Client: A proline sits in a loop on my target, the HicB-like antitoxin of toxin-antitoxin system domain-containing protein from Secundilactobacillus oryzae. What does a nanobody need to bind around it?

Target: MNTDLVSYPALFTPIANEHFLVSFPDIPGAFATANNLQDAFSVAVNTLGTLATKEKELPAPSALSCPQIELDGSMTVLITADVSNIKSPPNKKGF

Starting nanobody: QVQLQESGGGLVQPGGSLRLSCAASGTILSIHDVGWYRQAPGKERELVASIFSGGSTFYAESVEGRFTISRDNVKNTLYLQMNSLKPEDTAMYYCRDYNTRSWGQGTQVTVSS

A model of the two together, with the target as the first chain:
Amino acid sequence: MNTDLVSYPALFTPIANEHFLVSFPDIPGAFATANNLQDAFSVAVNTLGTLATKEKELPAPSALSCPQIELDGSMTVLITADVSNIKSPPNKKGF
Amino acid sequence: QVQLQESGGGLVQPGGSLRLSCAASGTILSIHDVGWYRQAPGKERELVASIFSGGSTFYAESVEGRFTISRDNVKNTLYLQMNSLKPEDTAMYYCRDYNTRSWGQGTQVTVSS
Repeated sequence: MNTDLVSYPALFTPIANEHFLVSFPDIPGAFATANNLQDAFSVAVNTLGTLATKEKELPAPSALSCPQIELDGSMTVLITADVSNIKSPPNKKGF
Repeated sequence: QVQLQESGGGLVQPGGSLRLSCAASGTILSIHDVGWYRQAPGKERELVASIFSGGSTFYAESVEGRFTISRDNVKNTLYLQMNSLKPEDTAMYYCRDYNTRSWGQGTQVTVSS
């Protein structure tokens, strides 16, 4: 069984009503919103997976030595997506 | 070296308007995810508005309809147009480049009757 994994730091920024804005510092334009913290992890994995299937090459990921809480209460966490089933480029745009 | 420099803050009456600017060097704002944050005394910094490299925007609920984020790609400058200002908008406002994780030094906005 072959497993192709991509891992990138994601930034979870708190917004109103315990929602989150999910973004990827290494991948400009990659963002989504989430309804709660659990959803933010799922949204991040899906967003990264979609980008990996749409883009031939992603920018190199930054190292993340440990999770960080920023001045605005946002968190940087490592997100890993499994892209082992990708055979050809997708035909539609992401998000 | 990335440098972000805010300007345009000041004292304004409730209901007034201000336009903040953030001039950038060492980074290209048009291809990055950038935004404005604010911090009132004793509070954490909070996101006010973001503009992503593709042009999509996000606004905090408390400012939606009153504030507009934009950028000028030729001048490499991010803007925040603030209309219908309220005393609760009083804060130090900061520019941020999410992709370089850089912050500006801040510009003070004070809304007082």

Consultant: All structures and outcomes here are model predictions, untested by experiment. Numbering is sequential along each chain, with no antibody scheme. Your proline is target Pro28, in a site that also includes hydrophobic Ile15, Leu21 and Phe31 and acidic Glu70 and Asp72. Mutations are always in the binder, and each trial is compared with the parent sequence, the best design so far.

Client: The first trial is p.Phe58Ile, in CDR2, where Phe58 rests on target Ile15. What is the predicted effect on binding?

Consultant: Negligible, so the parent sequence stays. Ile58 leans on target Phe31 instead, suggesting that another sizeable hydrophobic side chain can serve here.

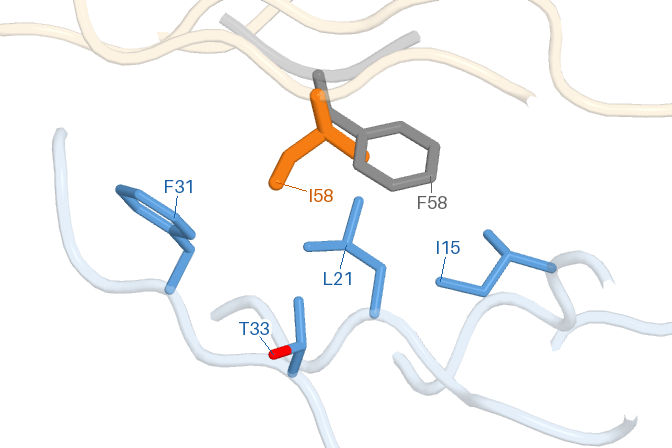
The p.Phe58Ile site, with the old side chain gray, the new one orange, and target Ile15, Leu21, Phe31 and Thr33 blue. Here and below, any dashes link polar atoms that lie close in one sampled model; the description keeps to bonds found in a majority of the models.

Client: In CDR2, p.Ser50Ala replaces a serine that grazes target Leu21. Is predicted binding tighter or looser?

Consultant: Tighter, and the mutation is carried forward. Ala50 has no stable target contact, but binder Tyr98 now meets target Leu11. Removing a hydroxyl beside a hydrophobic patch may help, though the contacts offer no direct explanation.

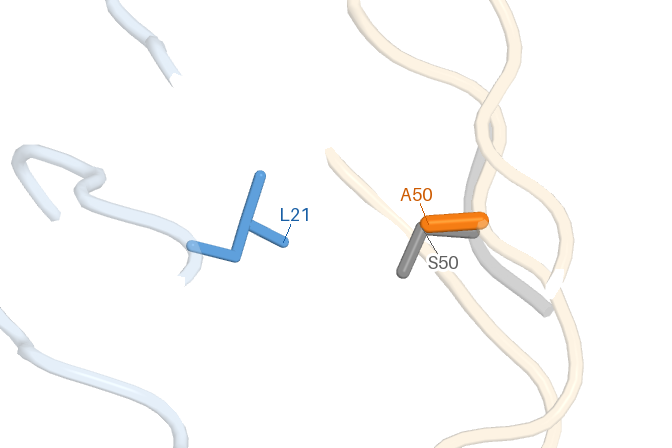
Mutation p.Ser50Ala beside target Leu21.

Client: In CDR3, Asn99 hydrogen-bonds to the backbone of target Pro25 and lies against Pro25 and Pro28. How does p.Asn99Leu compare with the parent sequence?

Consultant: Its predicted affinity falls far short. Leu99 only brushes target Pro25 and Asp26, and binder Tyr98 leaves target Leu11. Leucine has no amide, so the missing hydrogen bond is a likely cause.

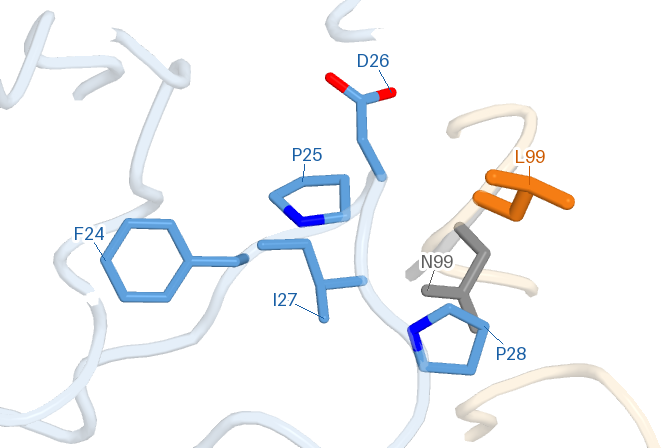
Mutation p.Asn99Leu with the target loop from Phe24 to Pro28.

Client: Take p.Ser53Arg, p.Phe58Ser and p.Tyr98Val together. The old residues touch target Pro28, Ile15 and Leu11, respectively. What is the expected consequence, briefly?

Consultant: A steep decline. No reliable binding arrangement emerges. Arginine may crowd the loop while the smaller residues give up packing, but their effects cannot be separated.

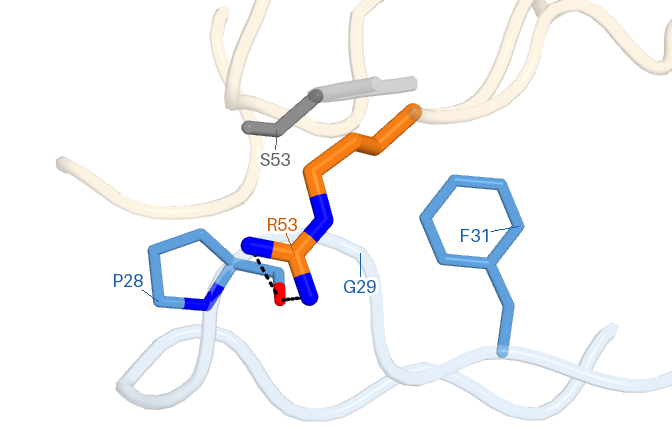
Mutation p.Ser53Arg near target Pro28, Gly29 and Phe31.

Client: The pair p.Asn99Ile and p.Arg101Asn changes that loop-binding asparagine and a CDR3 arginine that forms a salt bridge with target Glu70 and a hydrogen bond with Thr76. Tighter or looser?

Consultant: Much looser, as modelled. Ile99 still covers both target prolines but lacks the backbone bond, and Asn101 scarcely reaches Glu70. Packing alone apparently cannot replace these polar links.

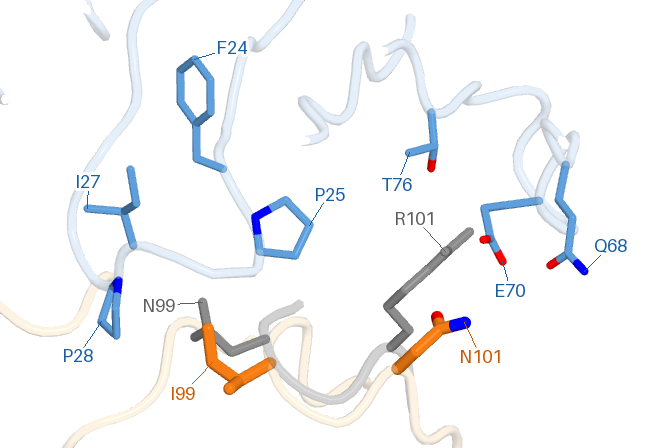
Mutations p.Asn99Ile and p.Arg101Asn with target Pro25, Pro28, Glu70 and Thr76.

Client: In CDR1, Asp33 sits against target Pro28 and hydrogen-bonds to the Gly29 backbone. How does p.Asp33Gly compare?

Consultant: It is predicted to bind far less well, with no dependable pose. Glycine removes the side chain and makes the backbone more flexible, which probably costs an anchor on the target loop.

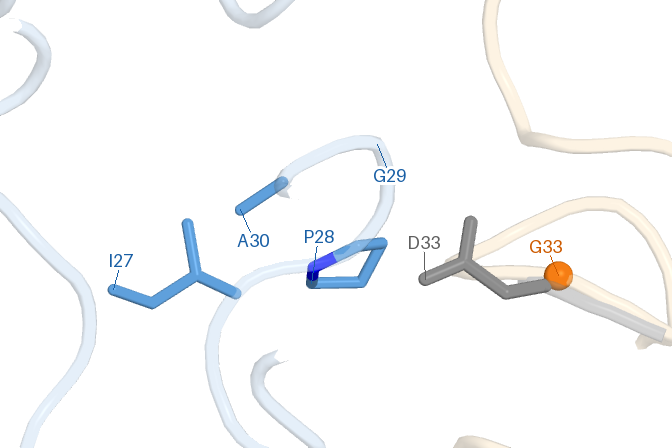
Mutation p.Asp33Gly laid onto the parent sequence's pose, with target Ile27 to Ala30.

Client: What is the computed effect of p.Phe58Gly, which removes the ring lying on target Ile15?

Consultant: A decline. Gly58 makes no lasting contact, while binder Leu47 loses target Thr13 and binder Ser56 loses target Phe31. Since isoleucine is tolerated, hydrophobic bulk here seems to support the neighboring contacts.

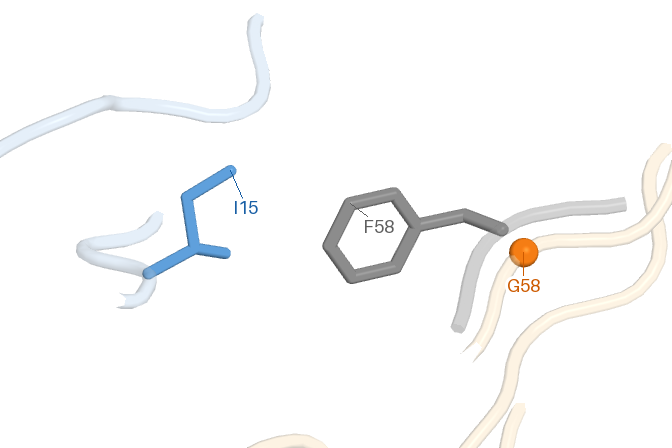
Mutation p.Phe58Gly beside target Ile15.

Client: Consider p.Phe52Met, p.Arg96Lys and p.Arg101Glu. Phe52 covers target Leu21 and Phe31, Arg96 pairs with target Glu70 and Asp72, and Arg101 engages target Glu70 and Thr76. Stronger binding or weaker?

Consultant: Far weaker in the prediction, and the pose is uncertain. Glu101 would put a negative charge by an acidic patch, so repulsion is plausible, although either other mutation could contribute.

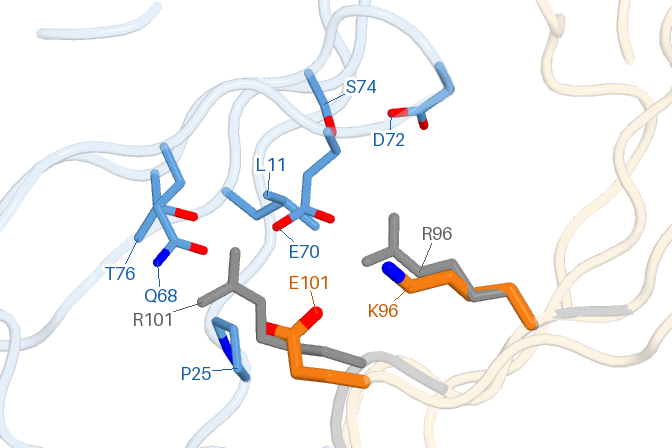
Mutations p.Arg101Glu and p.Arg96Lys laid onto the parent sequence's pose, with target Glu70, Asp72 and Thr76.

Client: How does p.Arg101Ser alone compare, given that arginine's links to target Glu70 and Thr76?

Consultant: It falls short of the parent sequence in modelled affinity. Ser101 finds no regular partner, presumably because it has neither the reach nor the charge for a salt bridge.

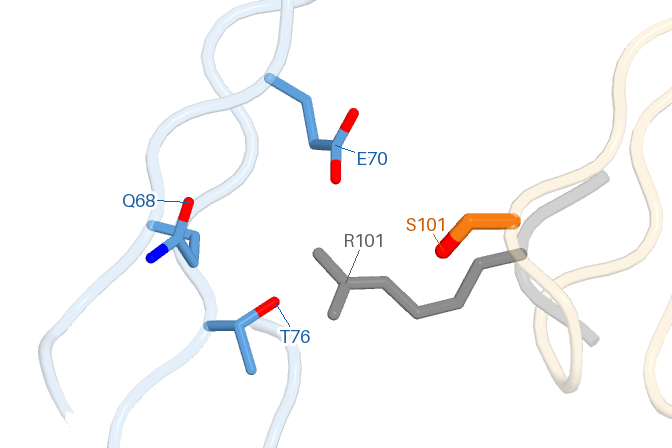
Mutation p.Arg101Ser with target Gln68, Glu70 and Thr76.

Client: Together, p.Arg96His and p.Arg101Asn replace both arginines facing target Glu70, with their additional links to Asp72 and Thr76. What is the predicted consequence?

Consultant: A large decline. The binder cannot be placed with confidence. Histidine is mostly uncharged at neutral pH and asparagine is neutral, so the acidic patch probably goes unmatched.

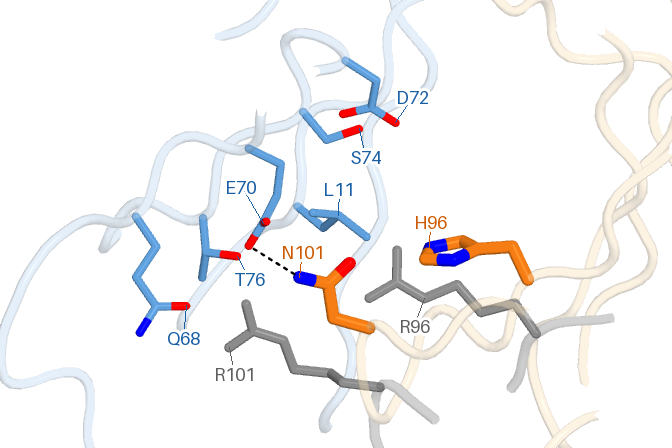
Mutations p.Arg101Asn and p.Arg96His near target Glu70, Asp72 and Thr76.

Client: What about p.Asp33Asn, p.Phe52Asn and p.Ser53His? Asp33 holds target Pro28 and Gly29, Phe52 meets target Leu21 and Phe31, and Ser53 touches Pro28. Tighter or looser?

Consultant: Much looser is the expectation, without a trustworthy structure. Lost charge, lost aromatic packing and extra bulk beside the loop are all possible reasons.

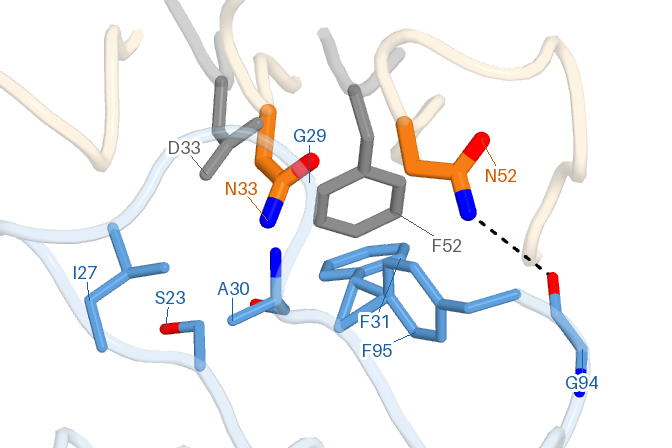
Mutations p.Asp33Asn and p.Phe52Asn with target Ile27, Gly29, Ala30 and Phe31.

Client: Another trial combines p.Ile31Gln, p.Asp33Glu and p.Phe52Ser. Ile31 skims target Pro28, and the other two have the contacts just described. How does it compare?

Consultant: It trails the parent sequence in predicted affinity. Gln31 still skims Pro28, and Glu33 keeps the Gly29 bond while touching target Pro28, Gly29 and Phe31. Binder Ser52, Ala50 and Tyr98 also meet Phe31. However, binder positions 47, 52, 53 and 56 lose their packing against target Thr13, Leu21, Pro28 and Phe31, respectively, and those losses may outweigh the gains.

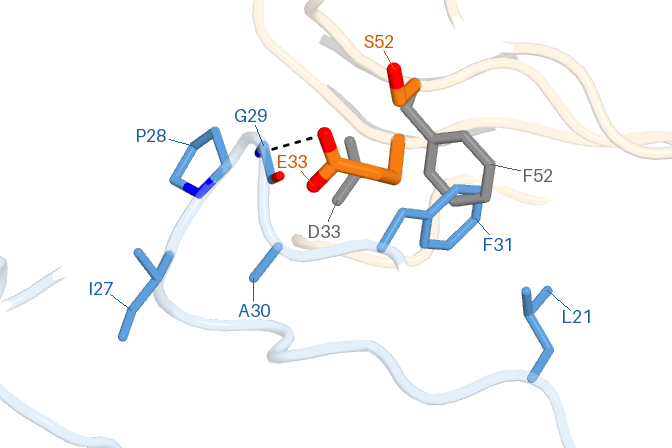
Mutations p.Asp33Glu and p.Phe52Ser with target Leu21, Pro28, Gly29 and Phe31.

Client: Ser56 rests against target Phe31, and Tyr98 against target Leu11. What is the modelled effect of p.Ser56Gly with p.Tyr98Lys?

Consultant: A sharp decline, leaving no credible pose. Lysine's charge may suit the surface around Leu11 poorly, and glycine may loosen CDR2, but neither is tested alone.

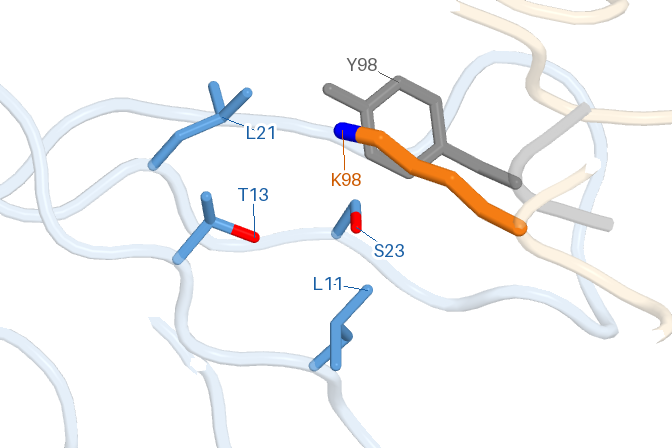
Mutation p.Tyr98Lys facing target Leu11, Thr13, Leu21 and Ser23.

Client: At those same contacts with target Phe31 and Leu11, do p.Ser56Gln and p.Tyr98Ile tighten or loosen binding?

Consultant: They are predicted to tighten it, and both join the parent sequence. Gln56 stays against Phe31, Ile98 lightly touches target Leu11, Ser23 and Pro25, and binder Tyr37 loses its hydrogen bond to target Asp72. A compact hydrophobic residue may fit well at 98, but these contacts do not clearly explain the gain.

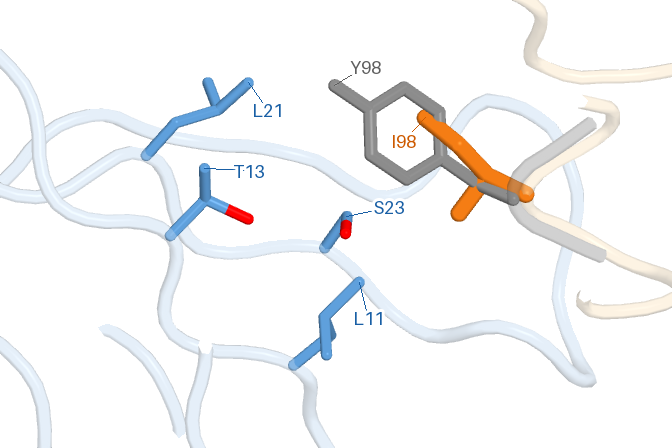
Mutation p.Tyr98Ile facing target Leu11, Thr13, Leu21 and Ser23.

Client: Now take p.Ile28Thr, p.Ile31Gly and p.Ser53Ala. Binder Ile28 has no consistent partner, Ile31 grazes target Pro28, and Ser53 touches Pro28 and currently hydrogen-bonds to the target's Gly29 backbone. How does this compare?

Consultant: It outperforms the parent sequence in computed affinity, so all three are kept. Thr28 and Gly31 remain peripheral, and Ala53 rests on Pro28 without the hydrogen bond. In CDR3, Arg96 gains a salt bridge to target Asp72, Ile98 settles on target Pro25, and Arg101 trades Pro25 packing for a salt bridge to target Asp26. The smaller side chains may together let the binder seat better.

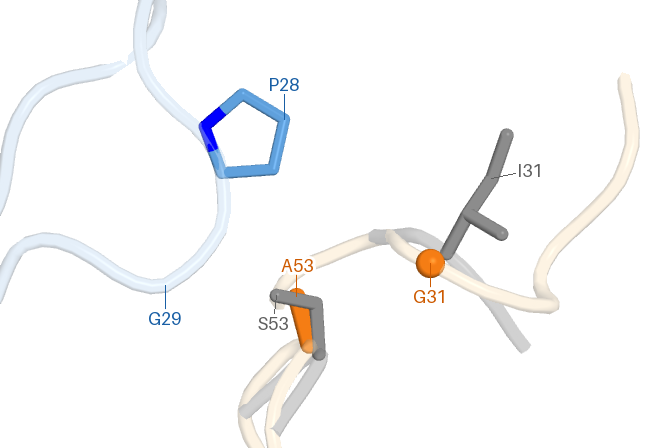
Mutations p.Ser53Ala and p.Ile31Gly beside target Pro28 and Gly29.

Client: His32 just reaches target Pro28, while Asp33 holds Pro28 and the Gly29 backbone. What is the expected consequence of p.His32Asn with p.Asp33Ile?

Consultant: A severe decline, with the pose unresolved. Isoleucine's side chain cannot accept a hydrogen bond, which fits a need for an acceptor at 33, though the neighboring mutation may also matter.

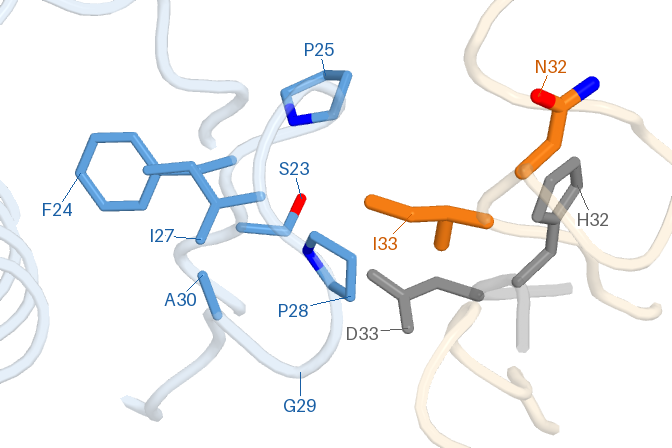
Mutations p.Asp33Ile and p.His32Asn with target Pro25, Ile27, Pro28 and Gly29.

Client: Ile98 lies on target Pro25. Does p.Ile98Arg bind more tightly or more loosely?

Consultant: More loosely, by prediction. Arg98 hydrogen-bonds to target Thr13 and Ser23, but binder Arg101 loses its salt bridge to target Asp26 and its hydrogen bond to Ser62. The new bonds seem not to repay the disruption.

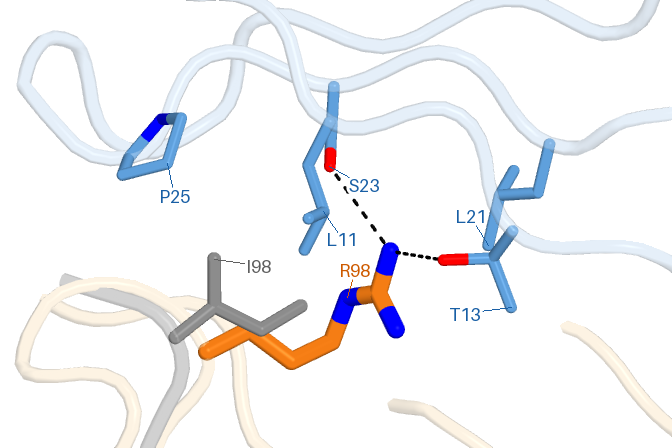
Mutation p.Ile98Arg among target Leu11, Thr13, Leu21, Ser23 and Pro25.

Client: How does the combination of p.Phe58Asn, p.Ile98Ala and p.Asn99Thr compare? Phe58 touches target Ile15, Ile98 touches target Pro25, and Asn99 bonds to the Pro25 backbone while resting on Pro28.

Consultant: Its expected affinity is far below that of the parent sequence, and no convincing complex forms. Removing hydrophobic bulk and the loop-binding amide at once probably weakens several parts of the interface.

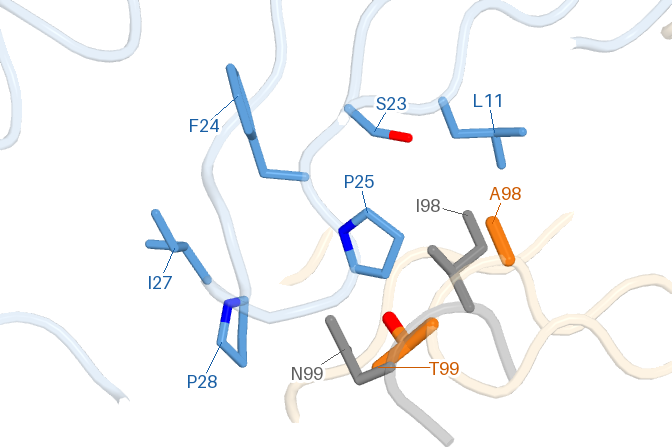
Mutations p.Asn99Thr and p.Ile98Ala with target Leu11, Ser23, Pro25 and Pro28.

Client: Which design is best overall?

Consultant: The one carrying p.Ile28Thr, p.Ile31Gly, p.Ser50Ala, p.Ser53Ala, p.Ser56Gln and p.Tyr98Ile. It is predicted to bind far better than the starting nanobody, with a confidently modelled interface.

Its sequence: QVQLQESGGGLVQPGGSLRLSCAASGTTLSGHDVGWYRQAPGKERELVAAIFAGGQTFYAESVEGRFTISRDNVKNTLYLQMNSLKPEDTAMYYCRDINTRSWGQGTQVTVSS

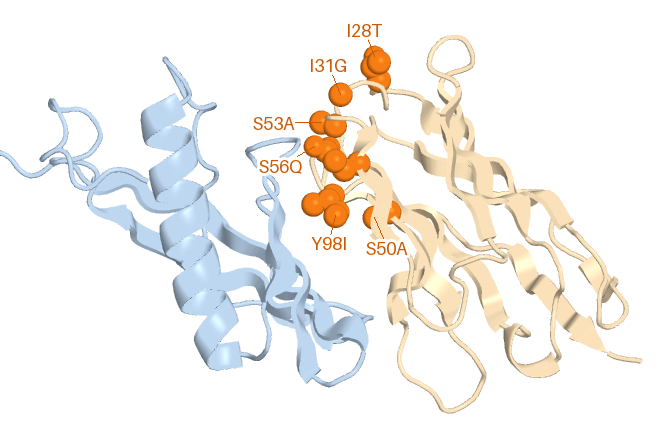
The whole final complex, with the target pale blue, the binder pale orange and side chains that differ from the start as orange spheres.

Client: So what does this target want from a binder?

Consultant: At the target's proline loop, the predictions favor short polar side chains that bond to the backbone: binder Asp33 for Gly29, and binder Asn99 for Pro25. For the acidic residues, they favor arginines, with Arg96 reaching target Glu70 and Asp72 and Arg101 reaching target Asp26.

On the strands, they favor hydrophobic cover: binder Phe52 over target Leu21 and Phe31, and phenylalanine or isoleucine at 58. Binder framework residues add support, Tyr37 and Arg45 at target Asp72 and Leu47 at target Thr13. Alanine is preferred at 50, and the best design also has Ala53, Gln56 and Ile98, although these three, like Phe52 and Arg96, are judged mainly through combined mutations.

The predictions argue against making 33 or 99 nonpolar, neutralizing or reversing the arginines' charge, stripping the bulk from 58, or placing a positive charge at 98, even when it brings new hydrogen bonds.